Student: The target is a response regulator from Methanoregula sp.

Target sequence: MIAPLKVFFLEDDQQMAELLDLRLKQMGYHVCGKANNVEAAVSSIQECKPDIALIDIELQGQNDGLAIGDYLLNNTDIPFVYMTGHDEAKILEMARRTVPDGYLLKPFDDRQLRVAVEMAMRRG

Starting binder: MSAREARERRRRLFRRSREIHRKHNRLAEKVARAGGADDREVRELAREMRRWLRELKRFLEELQ

Tutor: All structures and binding effects discussed here are computed predictions, not experimental findings.

Student: The binder's His24 lies against the target's Gln112, Val115 and Ala116, and hydrogen-bonds to the Gln112 backbone. What does H24F do?

Tutor: Predicted affinity is about the same, so the starting design remains the current lead. Phe24 loses the hydrogen bond but also reaches the target's Leu104 and Met119, while binder Val31 meets target Val115. The added nonpolar contact may offset the lost bond.

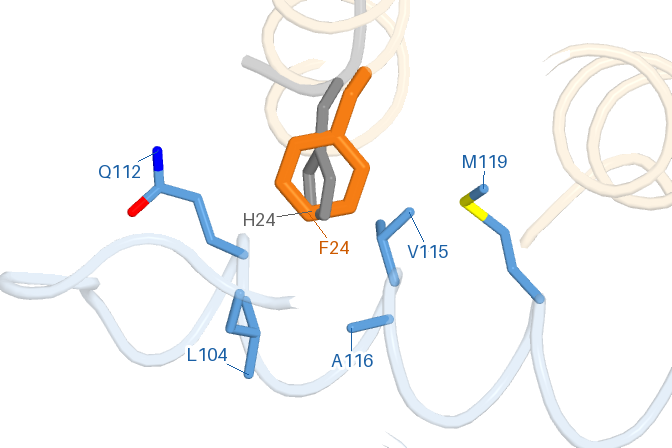
H24F near Leu104, Gln112, Val115, Ala116 and Met119, with the old side chain gray, the new one orange and target residues blue, as in all close-ups. Throughout, dashed lines are the polar contacts of just the one model drawn; only those that persist from model to model count as bonds in the text.

Student: What about R43E+L53K? Binder Arg43 sits by the target's like-charged Arg122, and Leu53 rests on the target's Val99, Pro100 and Tyr103.

Tutor: Predicted affinity is far lower, and no reliable binding arrangement emerges. Putting a charged lysine in a nonpolar patch is a plausible cause, but the two substitutions cannot be judged separately.

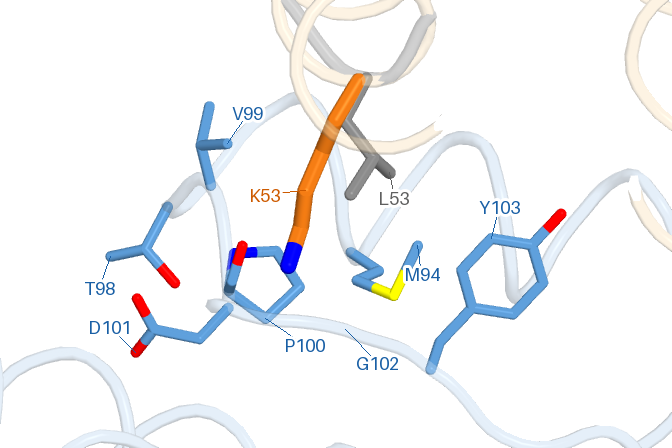
L53K, overlaid on the earlier design's pose, near target Val99, Pro100 and Tyr103.

Student: Binder Asp39 forms a salt bridge with target Arg122. How does D39S fare?

Tutor: It is expected to hurt. Ser39 only grazes Arg122, and being short and neutral, it probably cannot replace the attraction between opposite charges.

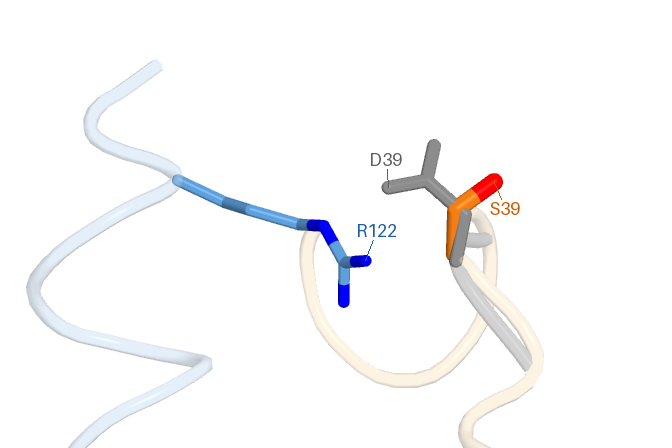
D39S beside target Arg122.

Student: In A28S+R50K, binder Ala28 starts against the target's Arg111 and Gln112, while Arg50 just brushes Met119 and Arg122 through Gly124. What happens?

Tutor: The pair has lower predicted affinity. Ser28 keeps the same neighbors. Lys50 touches target Val99 and forms a salt bridge with Asp101, but binder Leu53 loses Val99. The new bridge may not repay that loss, or serine may suit its helix less well than alanine.

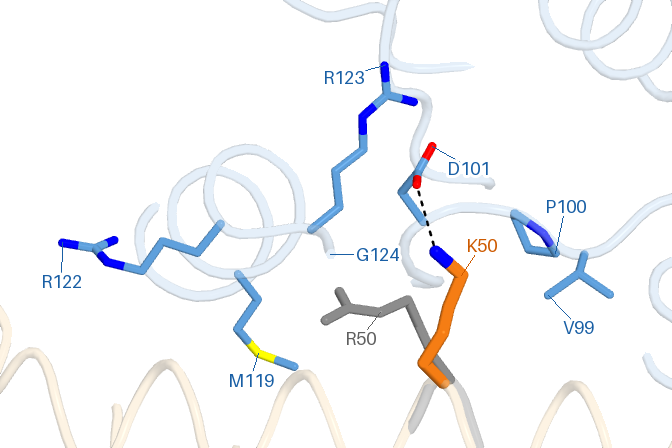
R50K with target Val99, Asp101, Met119 and Arg122 among its neighbors.

Student: And L53A alone, at the leucine covering the target's Val99, Pro100 and Tyr103?

Tutor: Predicted affinity is lower. Ala53 retains only a faint contact with Val99, and binder Met49 loses target Gly102. This patch seems to need a nonpolar side chain large enough to fill it.

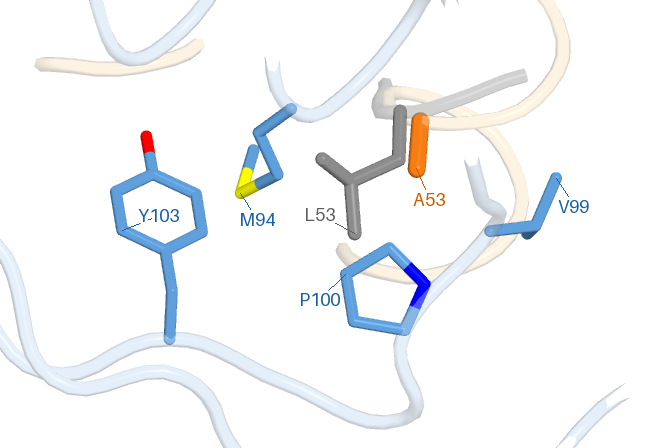
L53A near target Met94, Val99, Pro100 and Tyr103.

Student: Binder Met49 lies across the target's Gly102, Tyr103 and Met119. What comes of M49H?

Tutor: That is expected to hurt a great deal. His49 still meets Tyr103 and Met119 but misses Gly102. A rigid, polar ring likely fits this greasy surface less well than flexible methionine.

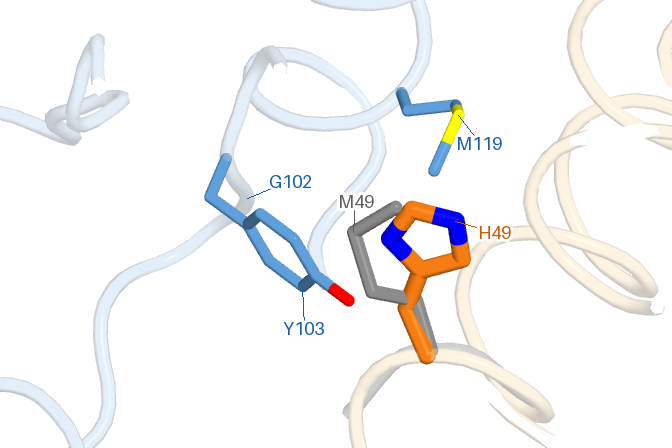
M49H facing target Gly102, Tyr103 and Met119.

Student: Gln64, at the binder's end, has only a glancing contact with target Arg96. What does Q64E give?

Tutor: Essentially unchanged predicted affinity, so the current lead stays. Glu64 remains just as marginal to Arg96. An opposite charge presumably adds little without a steady contact.

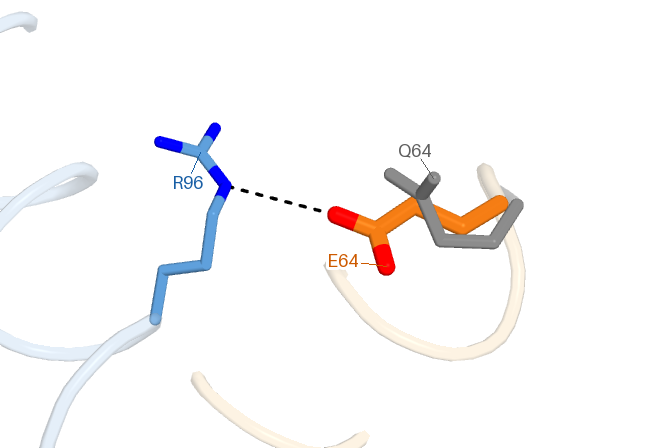
Q64E near target Arg96.

Student: How about F14G+V31G? Binder Phe14 rests against the target's Glu88, Ile91 and Leu92, and Val31 skims its Arg114 and Val115.

Tutor: Together they are expected to hurt badly, and the complex cannot be modelled with confidence. Losing the aromatic ring could matter, as could placing two flexible glycines in the binder's first helix. Neither substitution is isolated.

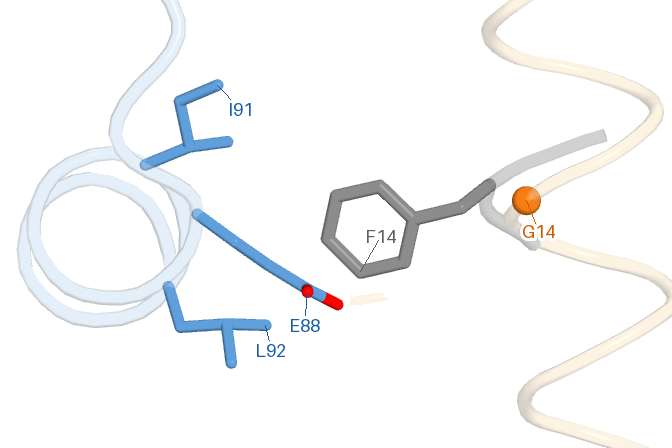
F14G opposite target Glu88, Ile91 and Leu92.

Student: Binder Val42 nestles among the target's Glu118, Met119 and Arg122. Where does V42K lead?

Tutor: To much lower predicted affinity, with no dependable placement on the target. Although Glu118 offers an opposite charge, lysine may be too long for this spot and may repel Arg122.

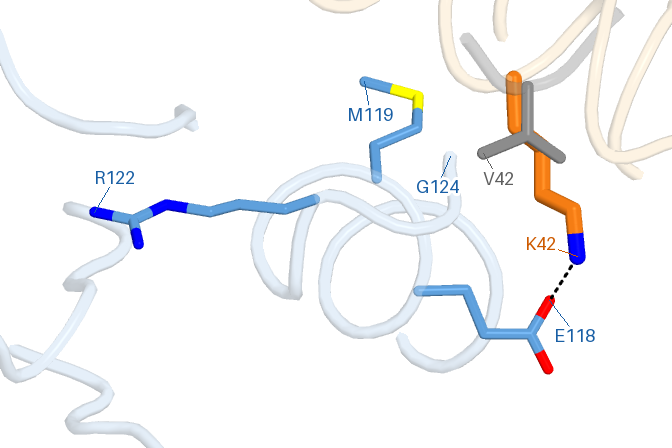
V42K near target Glu118, Met119 and Arg122.

Student: Consider A28V+E29A. Binder Ala28 contacts the target's Arg111 and Gln112, and Glu29 hardly reaches Arg111.

Tutor: Predicted affinity is far lower, and the binding arrangement becomes uncertain. Branched valine might crowd the target helix, or removing a negative charge near Arg111 might be costly. The pair leaves that open.

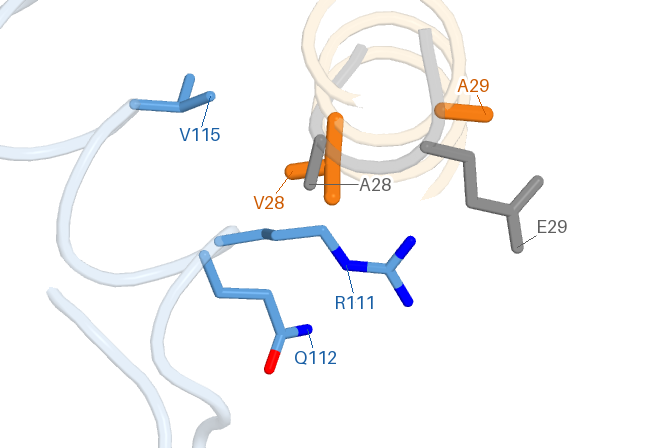
A28V+E29A near target Arg111, Gln112 and Val115.

Student: Binder Ala46 sits against target Met119. What is the effect of A46V?

Tutor: It is expected to hurt severely, leaving no trustworthy model of the complex. The binder's second helix probably passes too close to Met119 to accommodate a branched side chain here.

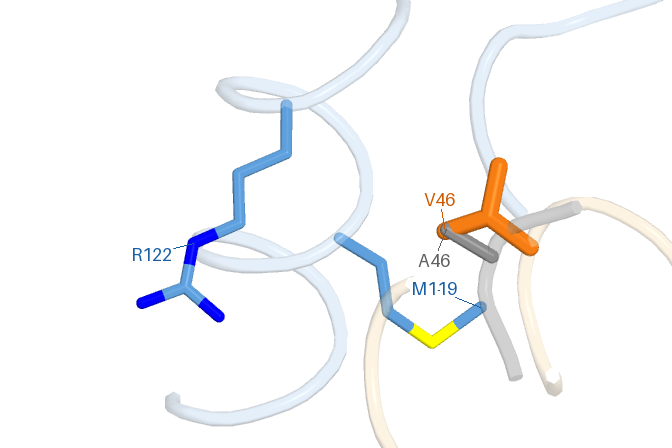
A46V beside target Met119 and Arg122.

Student: Binder Ser17 hydrogen-bonds to target Tyr103. What does S17M bring?

Tutor: Higher predicted affinity, and this design becomes the current lead. Met17 gives up the hydrogen bond and reaches target Ile91, while binder His21 gains contact with target His86. Covering nonpolar surface here appears to be worth more than the serine's bond.

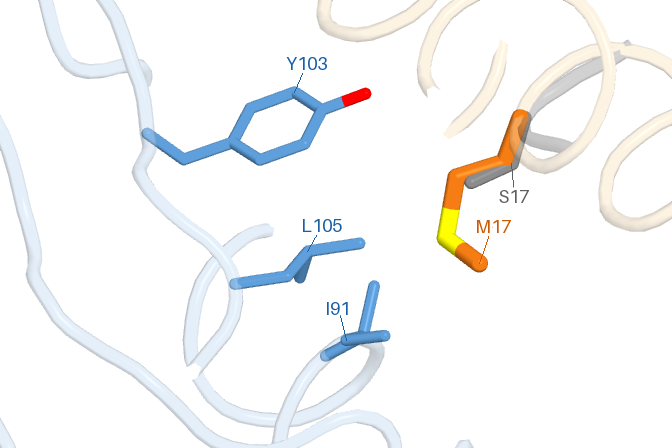
S17M among target Ile91, Tyr103 and Leu105.

Student: Gly36, in the binder's connecting loop, has no steady contact with the target. What happens with G36H?

Tutor: It is expected to help, and the current lead now carries S17M+G36H. His36 makes no steady contact either. Elsewhere, binder Val31 meets target Val115, binder Arg50 hydrogen-bonds to the target backbone at Asp101 and Met119, and His21 loses target His86. The effect is presumably indirect, perhaps through the loop's influence on how the helices sit.

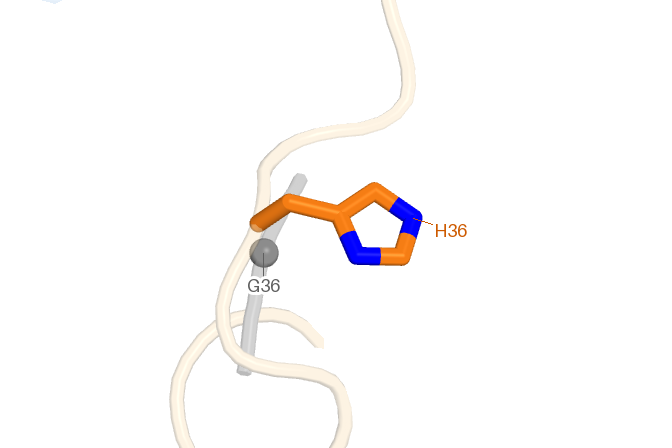
G36H, with no target residue close enough to be drawn.

Student: What if D39Y replaces the binder aspartate that forms the salt bridge with target Arg122?

Tutor: Predicted affinity is much lower than the current lead's. Tyr39 lies against Arg122 without a salt bridge. Binder His24 gains target Met119, but Val31 loses target Val115 and Arg43 loses target Arg122. Since both serine and tyrosine fall short, the negative charge is likely what matters.

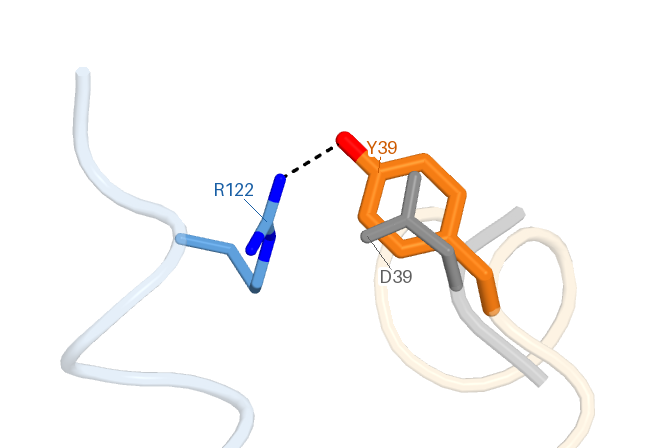
D39Y next to target Arg122.

Student: Binder Leu27 leans on target Val115. How does L27F turn out?

Tutor: It is expected to hurt considerably. Phe27 still touches Val115, but binder Arg50 loses its bonds to the target backbone at Asp101 and Met119. The larger ring may shift the binder, though the local contact does not explain so large an effect.

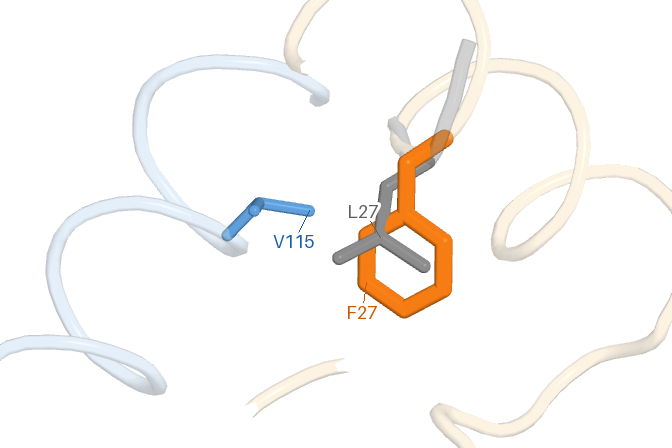
L27F against target Val115.

Student: And L27E, at that same binder leucine beside target Val115?

Tutor: Here too, predicted affinity is far lower. Glu27 keeps the Val115 contact, but the same Arg50 bonds disappear and binder Val31 loses Val115. A charge is a poor partner for valine, and with the phenylalanine result, this suggests that both leucine's shape and its nonpolar character count.

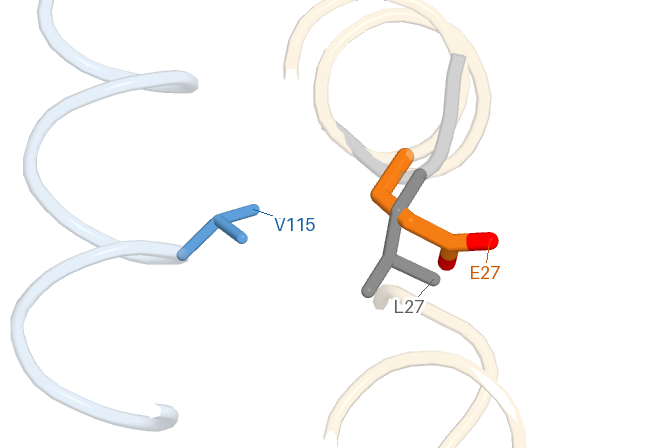
L27E against target Val115.

Student: In H21N+K57H, binder His21 starts against target Leu105, and Lys57 hydrogen-bonds to the backbone of target Arg96. What is the outcome?

Tutor: Predicted affinity is higher, and both substitutions join the current lead. Asn21 hydrogen-bonds to target Tyr103. His57 bonds to the target backbone at Ala95 and Arg96 and touches Val99. Binder Trp52 also gains target Met94, while Leu53 loses Val99 and Arg50 loses its bonds to Asp101 and Met119. The new polar pairings may outweigh those losses, but neither substitution can take the credit alone.

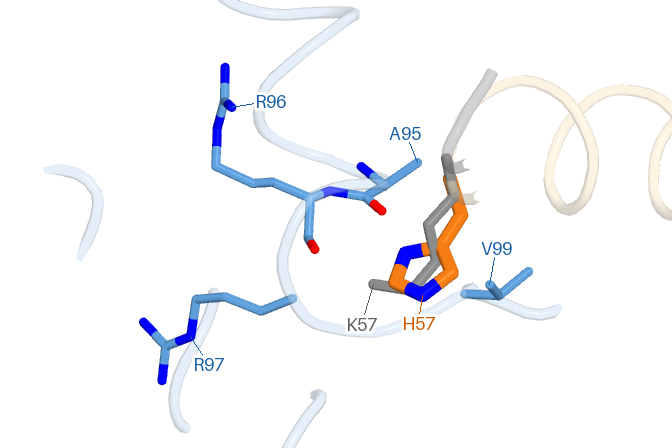
K57H near target Ala95, Arg96, Arg97 and Val99.

Student: What about I20V+A46M? Binder Ile20 is at the fringe of target Tyr103, and Ala46 abuts target Met119.

Tutor: The combination is expected to hurt greatly, and no convincing bound structure is predicted. Crowding at position 46 would agree with the A46V result, although I20V may contribute.

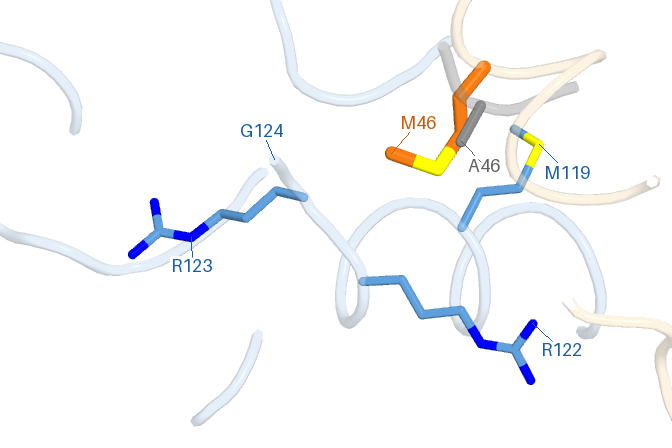
A46M near target Met119, Arg122, Arg123 and Gly124.

Student: Binder Met17 touches target Ile91, and Asn25 hydrogen-bonds to target Gln112. How does M17L+N25F do?

Tutor: Its predicted affinity is far lower. Leu17 contacts the target's Tyr103 and Leu105 instead of Ile91, and Phe25 only brushes Asp109, Arg111 and Gln112. Binder Asn21 trades its Tyr103 bond for contact with Leu105. Binder Ala28 gains target Gln112 and Leu60 gains Ala95, but Leu27 and Val31 both lose Val115. The lost hydrogen bonds and looser hold on Val115 are likely costs, and either substitution could be responsible.

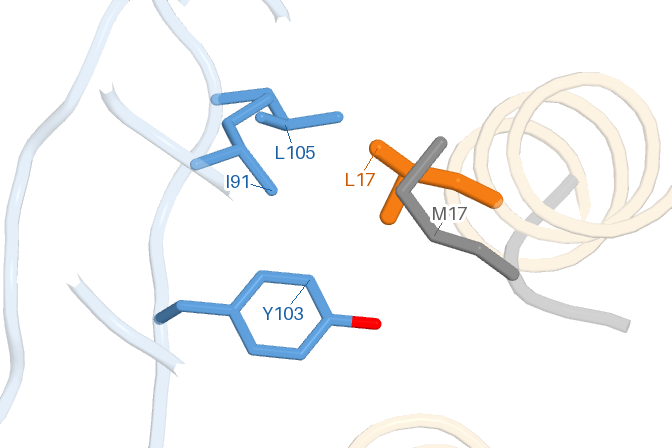
M17L among target Ile91, Tyr103 and Leu105.

Student: Which design comes out best overall?

Tutor: The one carrying S17M+G36H+H21N+K57H. Its predicted affinity is far higher than the starting design's, and its interface is modelled with confidence.

Final binder: MSAREARERRRRLFRRMREINRKHNRLAEKVARAGHADDREVRELAREMRRWLRELHRFLEELQ

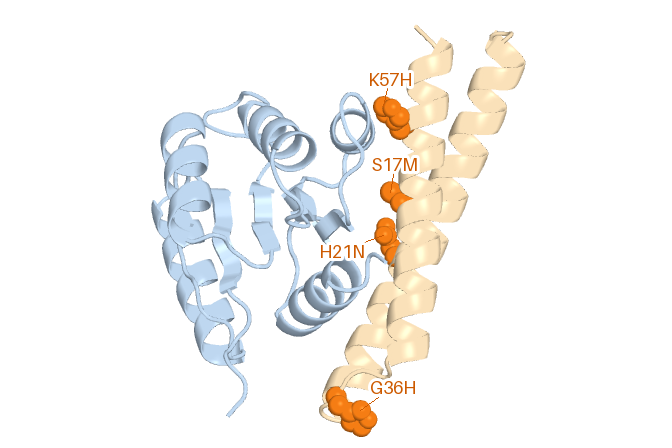
The whole final complex, with the target pale blue, the binder pale orange and the side chains that differ from the start as orange spheres.

Student: So what does this target want from a binder?

Tutor: The predictions favor two helices presenting well-fitted nonpolar side chains. On the first, binder Met17 meets target Ile91 and Leu27 meets Val115. On the second, Val42, Ala46 and Met49 gather around target Met119, while Met49 and Leu53 cover Tyr103. Binder Phe14 also covers the target's Ile91 and Leu92, though its contribution is never isolated.

Among polar contacts, the clearest preference is for a negative charge at binder position 39, facing target Arg122. The best design also pairs Asn21 with target Tyr103, Asn25 with Gln112 and His57 with the backbone of Ala95 and Arg96, without showing what each is worth alone. Histidine is favored over glycine at loop position 36, apparently indirectly. Position 24 tolerates histidine or phenylalanine, and position 64 glutamine or glutamate.

The predictions argue against enlarging Ala46, shrinking Leu53, putting an aromatic ring at position 27 or neutralizing Asp39. They also disfavor charged or polar replacements at nonpolar positions 27, 42 and 49.